Interviewer: The target is a tRNA synthetase RNA-binding protein, or possibly one domain of it.

Target sequence: MTAPAPQHVSIGSESIRLSPFLKFAGILDSGGDAKEAIIDGYVTVNGEVERRRGRQLQLGDVVGFEGRAFRVQA

Starting design, a 94-residue minibinder: SPELAKLIDQAIIRLKNWGYSLAAAAIKDPKARISASSILDLADKHIKKFIKASKSFTSPEEIQEEVNKAIIALILEAEDDDDDLEAEEEDKNQ

Computed backbone of the complex, before any changes:
């Protein structure tokens, strides 16, 4: 399986919640920005809008924001 | 090896900087649930754990995985609030 379009983000574990992921990956600068972006529907997980900040991401999930894609990796 | 030692040192600095950044955010937020001093204690705990584990690291990939794991755990602990409850309840409704 290859995913050349997404940026790969190595989390070092099997899962991570969406809001910490956005901060960790540097997609958003602060928890407030991450919270607003998720709740307001600007973030997708595997192509579907996700509005829950605590959505558990698994390895291989793809987070989308502003036309960019970030793949969760170990 | 000197290459691994350099990468481990860089990882420790990265983890320390996350602790400082999260603590600074807590000082700025009057509604923060966790104090800046508690965040720095959590960061120190993760740094010490990482240093101890680093004695057994054998590859750059392992270093990256372990420091990323420590950083993510620290970020989550510093956000210790209602994120878990919100996500779980919304999952049941879908």
């Amino acid at each position: 399986m290859t995913a050349p379009a997404p940026q790969h983000v190595s989390i070092g574990s099997e899962s991570i919640r969406l809001s910490p992921f956005l901060k960790f990956a540097g997609i958003l600068d602060s928890g407030g920005d991450a919270k607003e972006a998720i709740i307001d529907g600007y973030v997708t997980v595997n192509g579907e809008v996700e509005r829950r900040r605590g959505r558990q991401l698994q390895l291989g999930d793809v987070v989308g924001f502003e036309g960019r894609a970030f793949r969760v990796q170990a | 090896s000197p290459e691994l030692a350099k990468l481990i040192d860089q990882a420790i600095i990265r983890l320390k900087n996350w602790g400082y950044s999260l603590a600074a955010a807590a000082i700025k937020d009057p509604k923060a649930r966790i104090s800046a001093s508690s965040i720095l204690d959590l960061a120190d705990k993760h740094i010490k754990k990482f240093i101890k584990a680093s004695k057994s690291f054998t590859s750059p990939e392992e270093i990256q995985e372990e420091v990323n794991k420590a950083i993510i755990a620290l970020i989550l602990e510093a956000e210790d609030d209602d994120d878990d409850l919100e996500a779980e309840e919304e999952d049941k409704n879908q």

Where is the site?

Designer: It spans the target's helical Pro20, Lys23 and Phe24, strand residues Ser10 and Ile16, and loop residues Ile11 and Gly12. The binder covers it mainly with helix 3. All structures and effects on binding here are computed, not measured.

Interviewer: The first trial swaps binder Asn68 to Glu. This helix 3 residue hydrogen-bonds to the target's Ser10 backbone and rests against Ile11 and Phe24. What happens?

Designer: Predicted affinity is lower, and no reliable pose emerges. Glutamate is longer, charged and lacks the amide's donor group, so it may not preserve that bond.

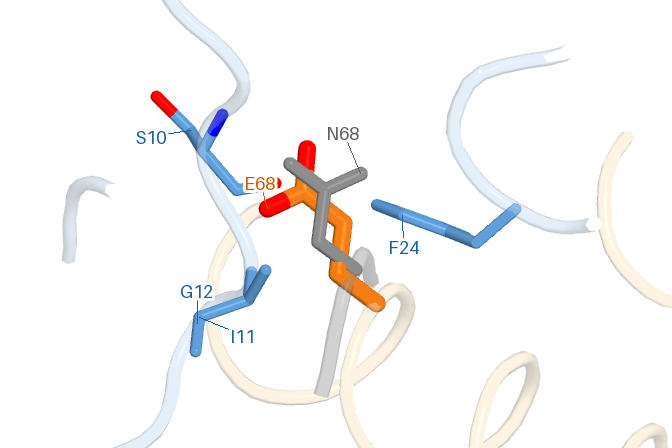
Binder Asn68 to Glu, old side chain gray and new orange, with target Ser10, Ile11, Gly12 and Phe24 in blue. The close-ups each come from a single predicted structure, whose polar contacts are dashed; some don't hold up in repeat predictions, and the text doesn't count them.

Interviewer: And binder Asn68 to Val with Lys69 to Glu, where the lysine touches target Gly12?

Designer: The pair scores below the start, with uncertain placement. Valine's side chain cannot hydrogen-bond, but either swap could be responsible.

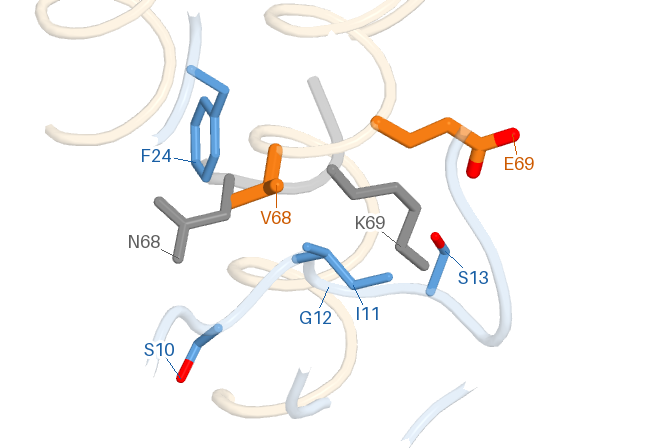
Binder Asn68 to Val and Lys69 to Glu, near target Ser10, Gly12 and Phe24.

Interviewer: Binder Ile75 nestles against target Pro20, Lys23 and Phe24. What about Ile75 to Val?

Designer: It is a predicted loss, without a dependable pose. One carbon fewer probably leaves this nonpolar patch underfilled.

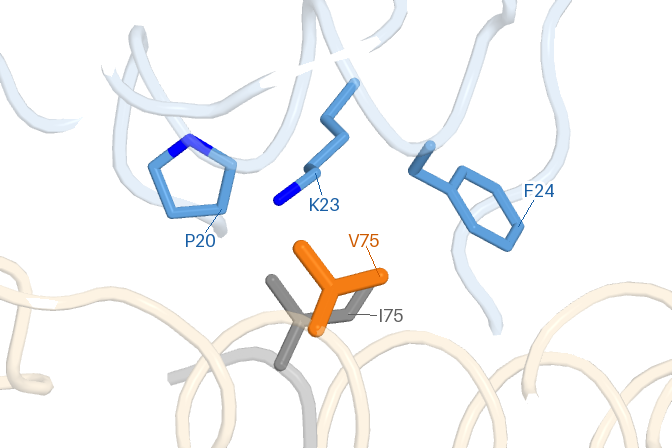
Binder Ile75 to Val, with target Pro20, Lys23 and Phe24.

Interviewer: Next are binder Ile72 to Trp and Asp83 to Gln. Ile72 meets target Ile11, Ile16 and Phe24, while Asp83 has no regular partner.

Designer: Together they are computed to be unfavorable, and the pose is unresolved. Tryptophan may be too bulky, though its effect isn't isolated.

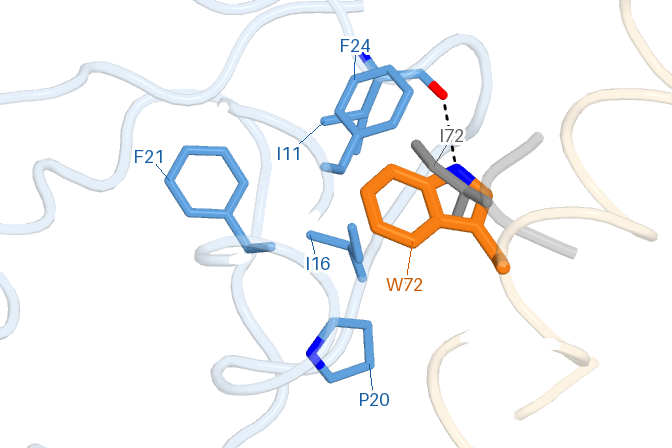
Binder Ile72 to Trp, among target Ile11, Ile16, Pro20, Phe21 and Phe24.

Interviewer: What of binder Lys69 to His, beside target Gly12, with Gln94 to Asp at the binder's unengaged tail?

Designer: Predicted affinity is lower, so the start remains the incumbent. Both swaps make the binder more negative, but without a trustworthy pose the cause is unclear.

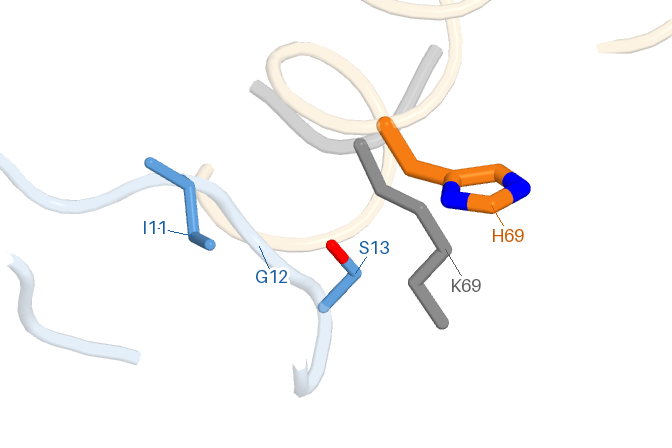
Binder Lys69 to His, beside target Ile11, Gly12 and Ser13.

Interviewer: And binder Asn68 to Arg, at the hydrogen bond to target Ser10?

Designer: That scores below the incumbent and cannot be placed reliably. Either charge fares poorly here, suggesting that asparagine's size and bonding geometry matter.

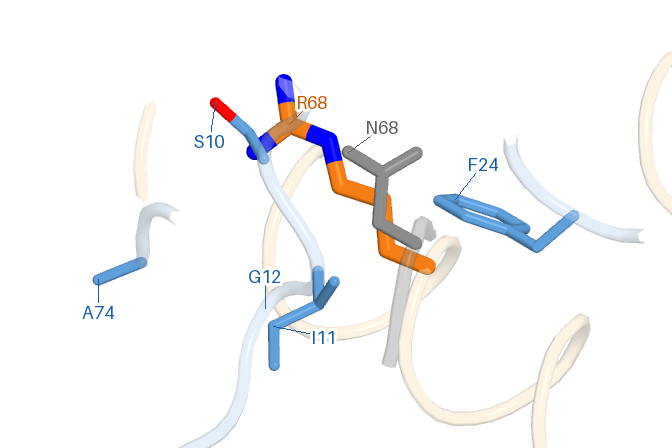
Binder Asn68 to Arg, near target Ser10, Ile11, Gly12 and Phe24.

Interviewer: Now binder Leu76 to Thr with Gln94 to Asn. Leu76, on helix 3, grazes target Arg17 and Pro20, and Gln94 makes no lasting contact.

Designer: A large predicted gain makes this the incumbent. Thr76 grazes the same residues and Asn94 stays unengaged. Binder Glu79 now reaches target Pro20, while binder Lys69 eases off Gly12. The smaller, polar threonine may let the helix settle better, but neither swap is tested alone.

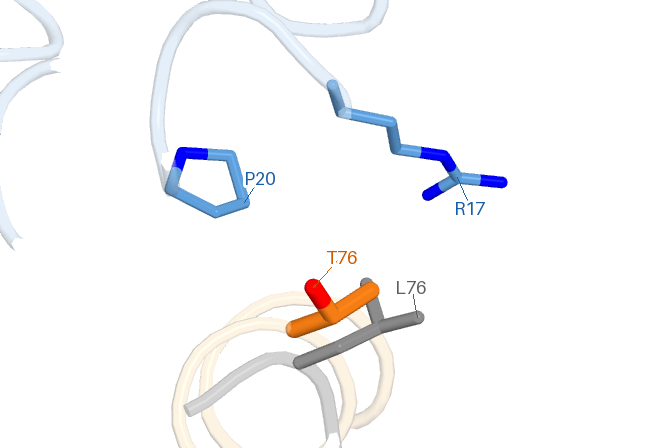
Binder Leu76 to Thr, with target Arg17 and Pro20.

Interviewer: With both carried forward, how does binder Ile72 to Met fare against target Ile11, Ile16 and Phe24?

Designer: Predicted affinity is far lower, with no convincing pose. Methionine is also nonpolar, so isoleucine's compact, branched shape probably matters.

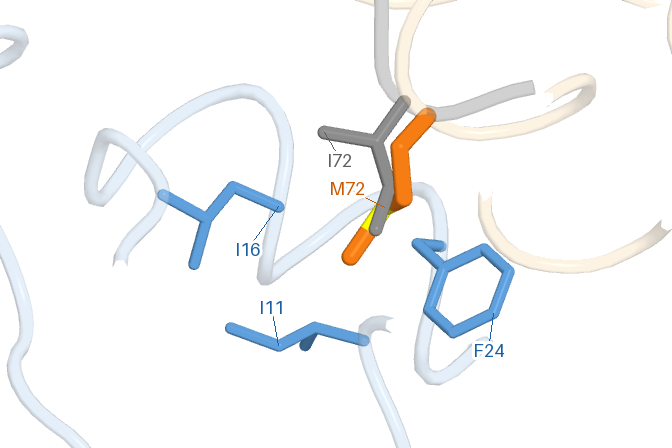
Binder Ile72 to Met, with target Ile11, Ile16 and Phe24.

Interviewer: On helix 1, binder Trp18 leans on target Phe24. What does Trp18 to Phe do?

Designer: It brings a predicted loss. Phe18 still meets Phe24, but the pose shifts: binder Asn68 loses target Ile11, and binder Lys69 regains Gly12. The larger ring may help hold the binder's orientation.

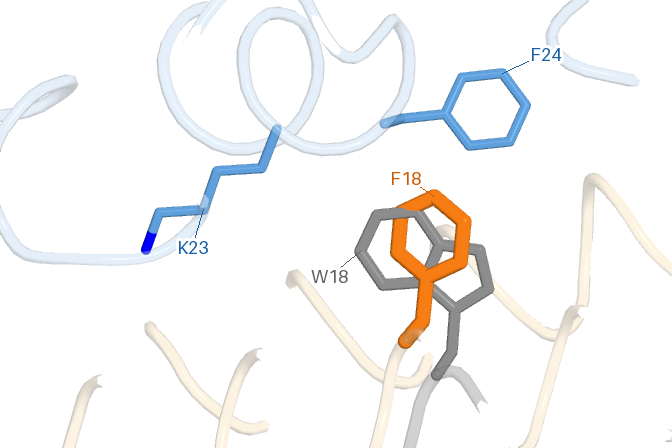
Binder Trp18 to Phe, with target Lys23 and Phe24.

Interviewer: Take binder Glu79 to Thr with Glu88 to Gln. Glu79 hydrogen-bonds to target Ser19, touches Pro20 and forms a salt bridge with Lys23. Glu88 has no consistent contact.

Designer: The combination scores below the incumbent. In a shifted pose, Thr79 touches and hydrogen-bonds to Lys23 alone, and binder Lys69 meets target Ser13. Losing the salt bridge is a plausible cause, though Gln88 may contribute.

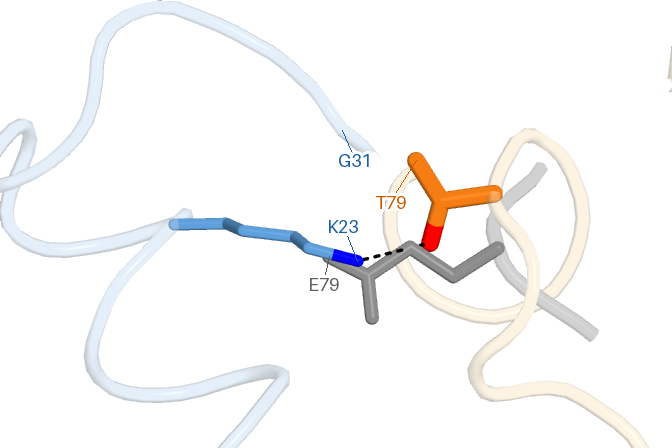
Binder Glu79 to Thr, with target Lys23 and Gly31, the old binder overlaid on the new pose.

Interviewer: What about binder Asn68 to Ile with Lys69 to His? Asn68 still bonds to target Ser10, while Lys69 only brushes Ile11, Gly12 and Ser13.

Designer: They are computed to be unfavorable. His69 brushes the same loop, and Ile68 lies against target Ile11, Gly12 and Phe24 without the hydrogen bond. Nonpolar contact seems a poor substitute, although the swaps aren't separated.

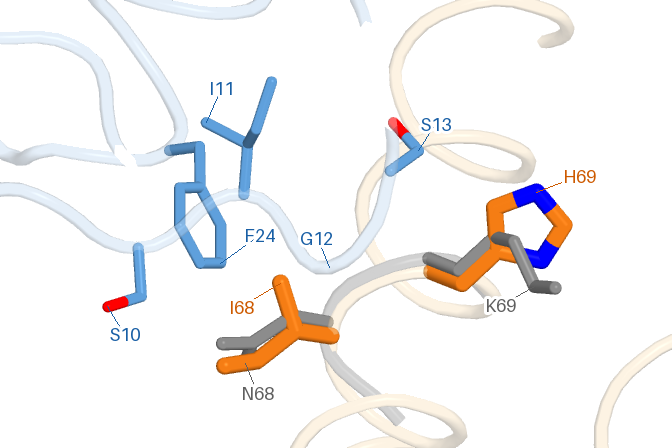
Binder Asn68 to Ile and Lys69 to His, with target Ser10 through Ser13 and Phe24.

Interviewer: And binder Lys92 to Gln, late in helix 3, with no stable target contact?

Designer: Predicted affinity is essentially unchanged, and the incumbent stays. Glutamine finds no partner either, which probably explains it.

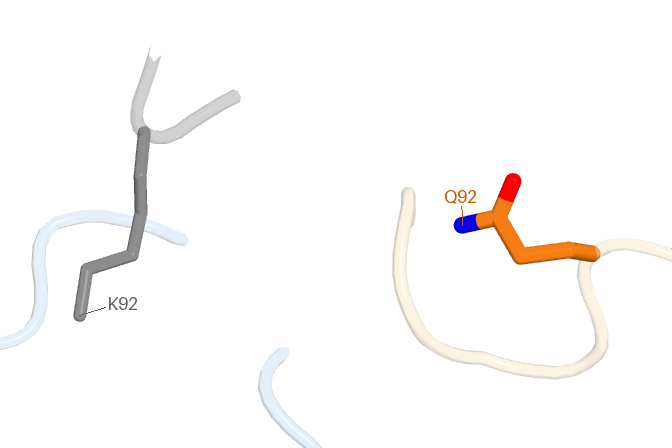
Binder Lys92 to Gln, the old binder overlaid on the new pose, with no target residue nearby.

Interviewer: Binder Glu65, on helix 3, sits against target Gly12. How does Glu65 to Ala compare?

Designer: It scores above the incumbent and is kept. Alanine only skims Gly12. Perhaps a long, charged side chain is costly against this loop when it has no salt bridge to form.

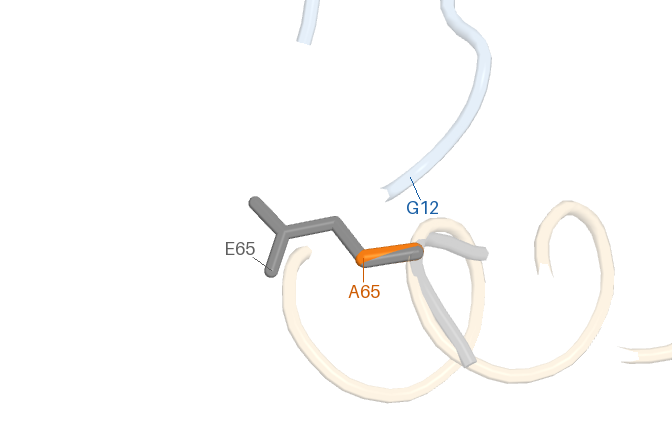
Binder Glu65 to Ala, beside target Gly12.

Interviewer: What about binder Glu79 to Met, replacing the partner of target Ser19, Pro20 and Lys23?

Designer: The result is a predicted loss. Methionine touches Ser19 and Lys23, but the hydrogen bond and salt bridge are gone. As with threonine, the missing carboxylate likely matters.

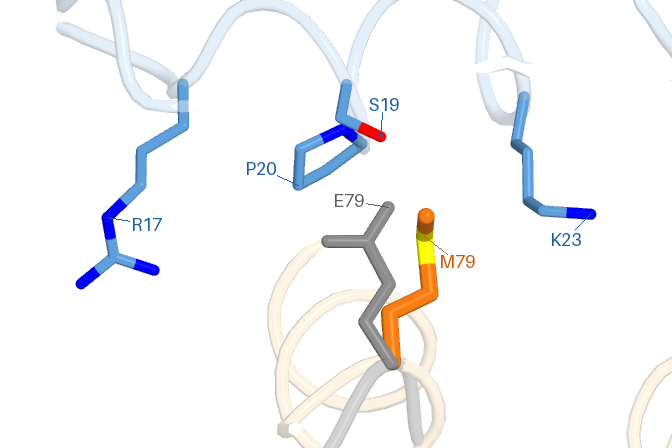
Binder Glu79 to Met, with target Arg17, Ser19, Pro20 and Lys23.

Interviewer: Consider binder Trp18 to Val with Ile72 to Phe. Trp18 now contacts target Lys23 and Phe24, and Ile72 still meets Ile11, Ile16 and Phe24.

Designer: That scores far below the incumbent, with no credible pose. Valine may leave a gap while phenylalanine crowds its neighbors, but their shares are unknown.

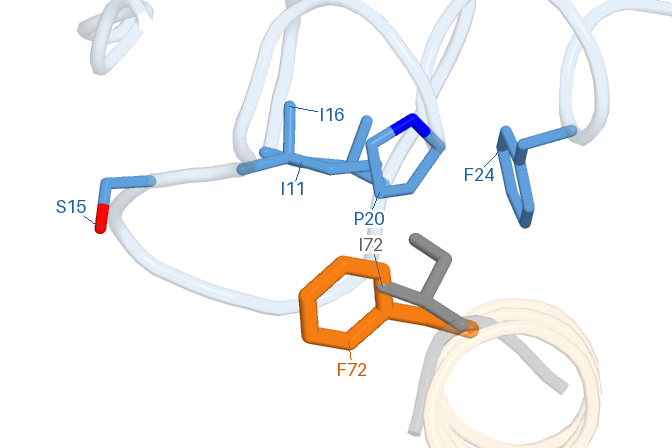
Binder Ile72 to Phe, near target Ile11, Ile16, Pro20 and Phe24.

Interviewer: And binder Asp84 to Arg, a helix 3 position without persistent target contact?

Designer: Predicted affinity is higher, and the swap is kept. Arg84 has no steady partner either, so the contacts don't explain the gain.

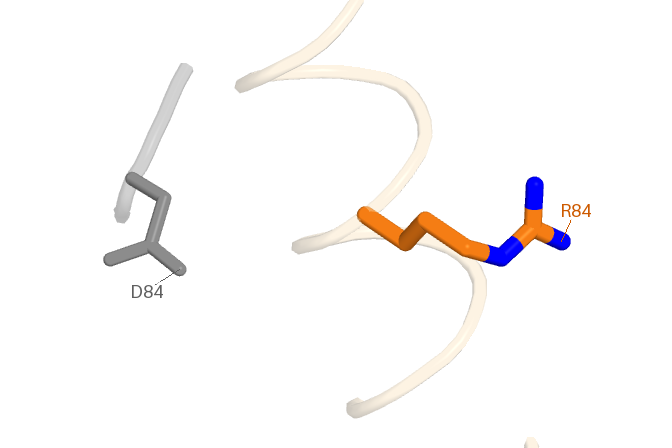
Binder Asp84 to Arg, the old binder overlaid on the new pose, with no target residue nearby.

Interviewer: Which design is best overall?

Designer: The one carrying Glu65 to Ala, Leu76 to Thr, Asp84 to Arg and Gln94 to Asn. Its predicted affinity is far higher than the start's, and its interface is modelled with confidence.

Final sequence: SPELAKLIDQAIIRLKNWGYSLAAAAIKDPKARISASSILDLADKHIKKFIKASKSFTSPEEIQAEVNKAIIALITEAEDDDDRLEAEEEDKNN

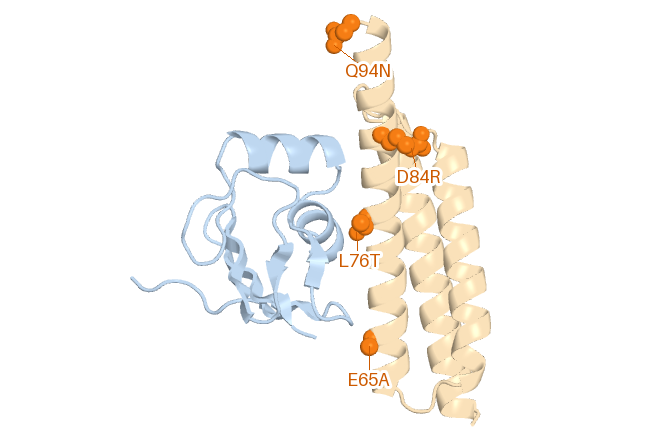
The final complex, target pale blue and binder pale orange, with side chains that differ from the start as orange spheres.

Interviewer: So what does this target want from a binder?

Designer: The predictions favor a closely fitted nonpolar core around target Phe24, built from binder Trp18, Ile72 and Ile75, alongside the untested Ile71. Polar anchors flank it: binder Asn68 for the target's Ser10 backbone, and binder Glu79 for target Ser19 and Lys23. At the edges they favor small side chains, namely binder Ala65 and probably Thr76, which ends up against target Pro20.

The final model also has salt bridges, none tested alone: binder Asp80 with target Arg17, binder Asp82, Asp83 and Glu86 with target Lys35, binder Asp83 with target Arg53, and binder Lys31 with target Glu36.

On the binder, the predictions argue against shrinking Trp18 or Ile75, putting flexible or aromatic side chains at position 72, or giving up the amide at 68 or the carboxylate at 79.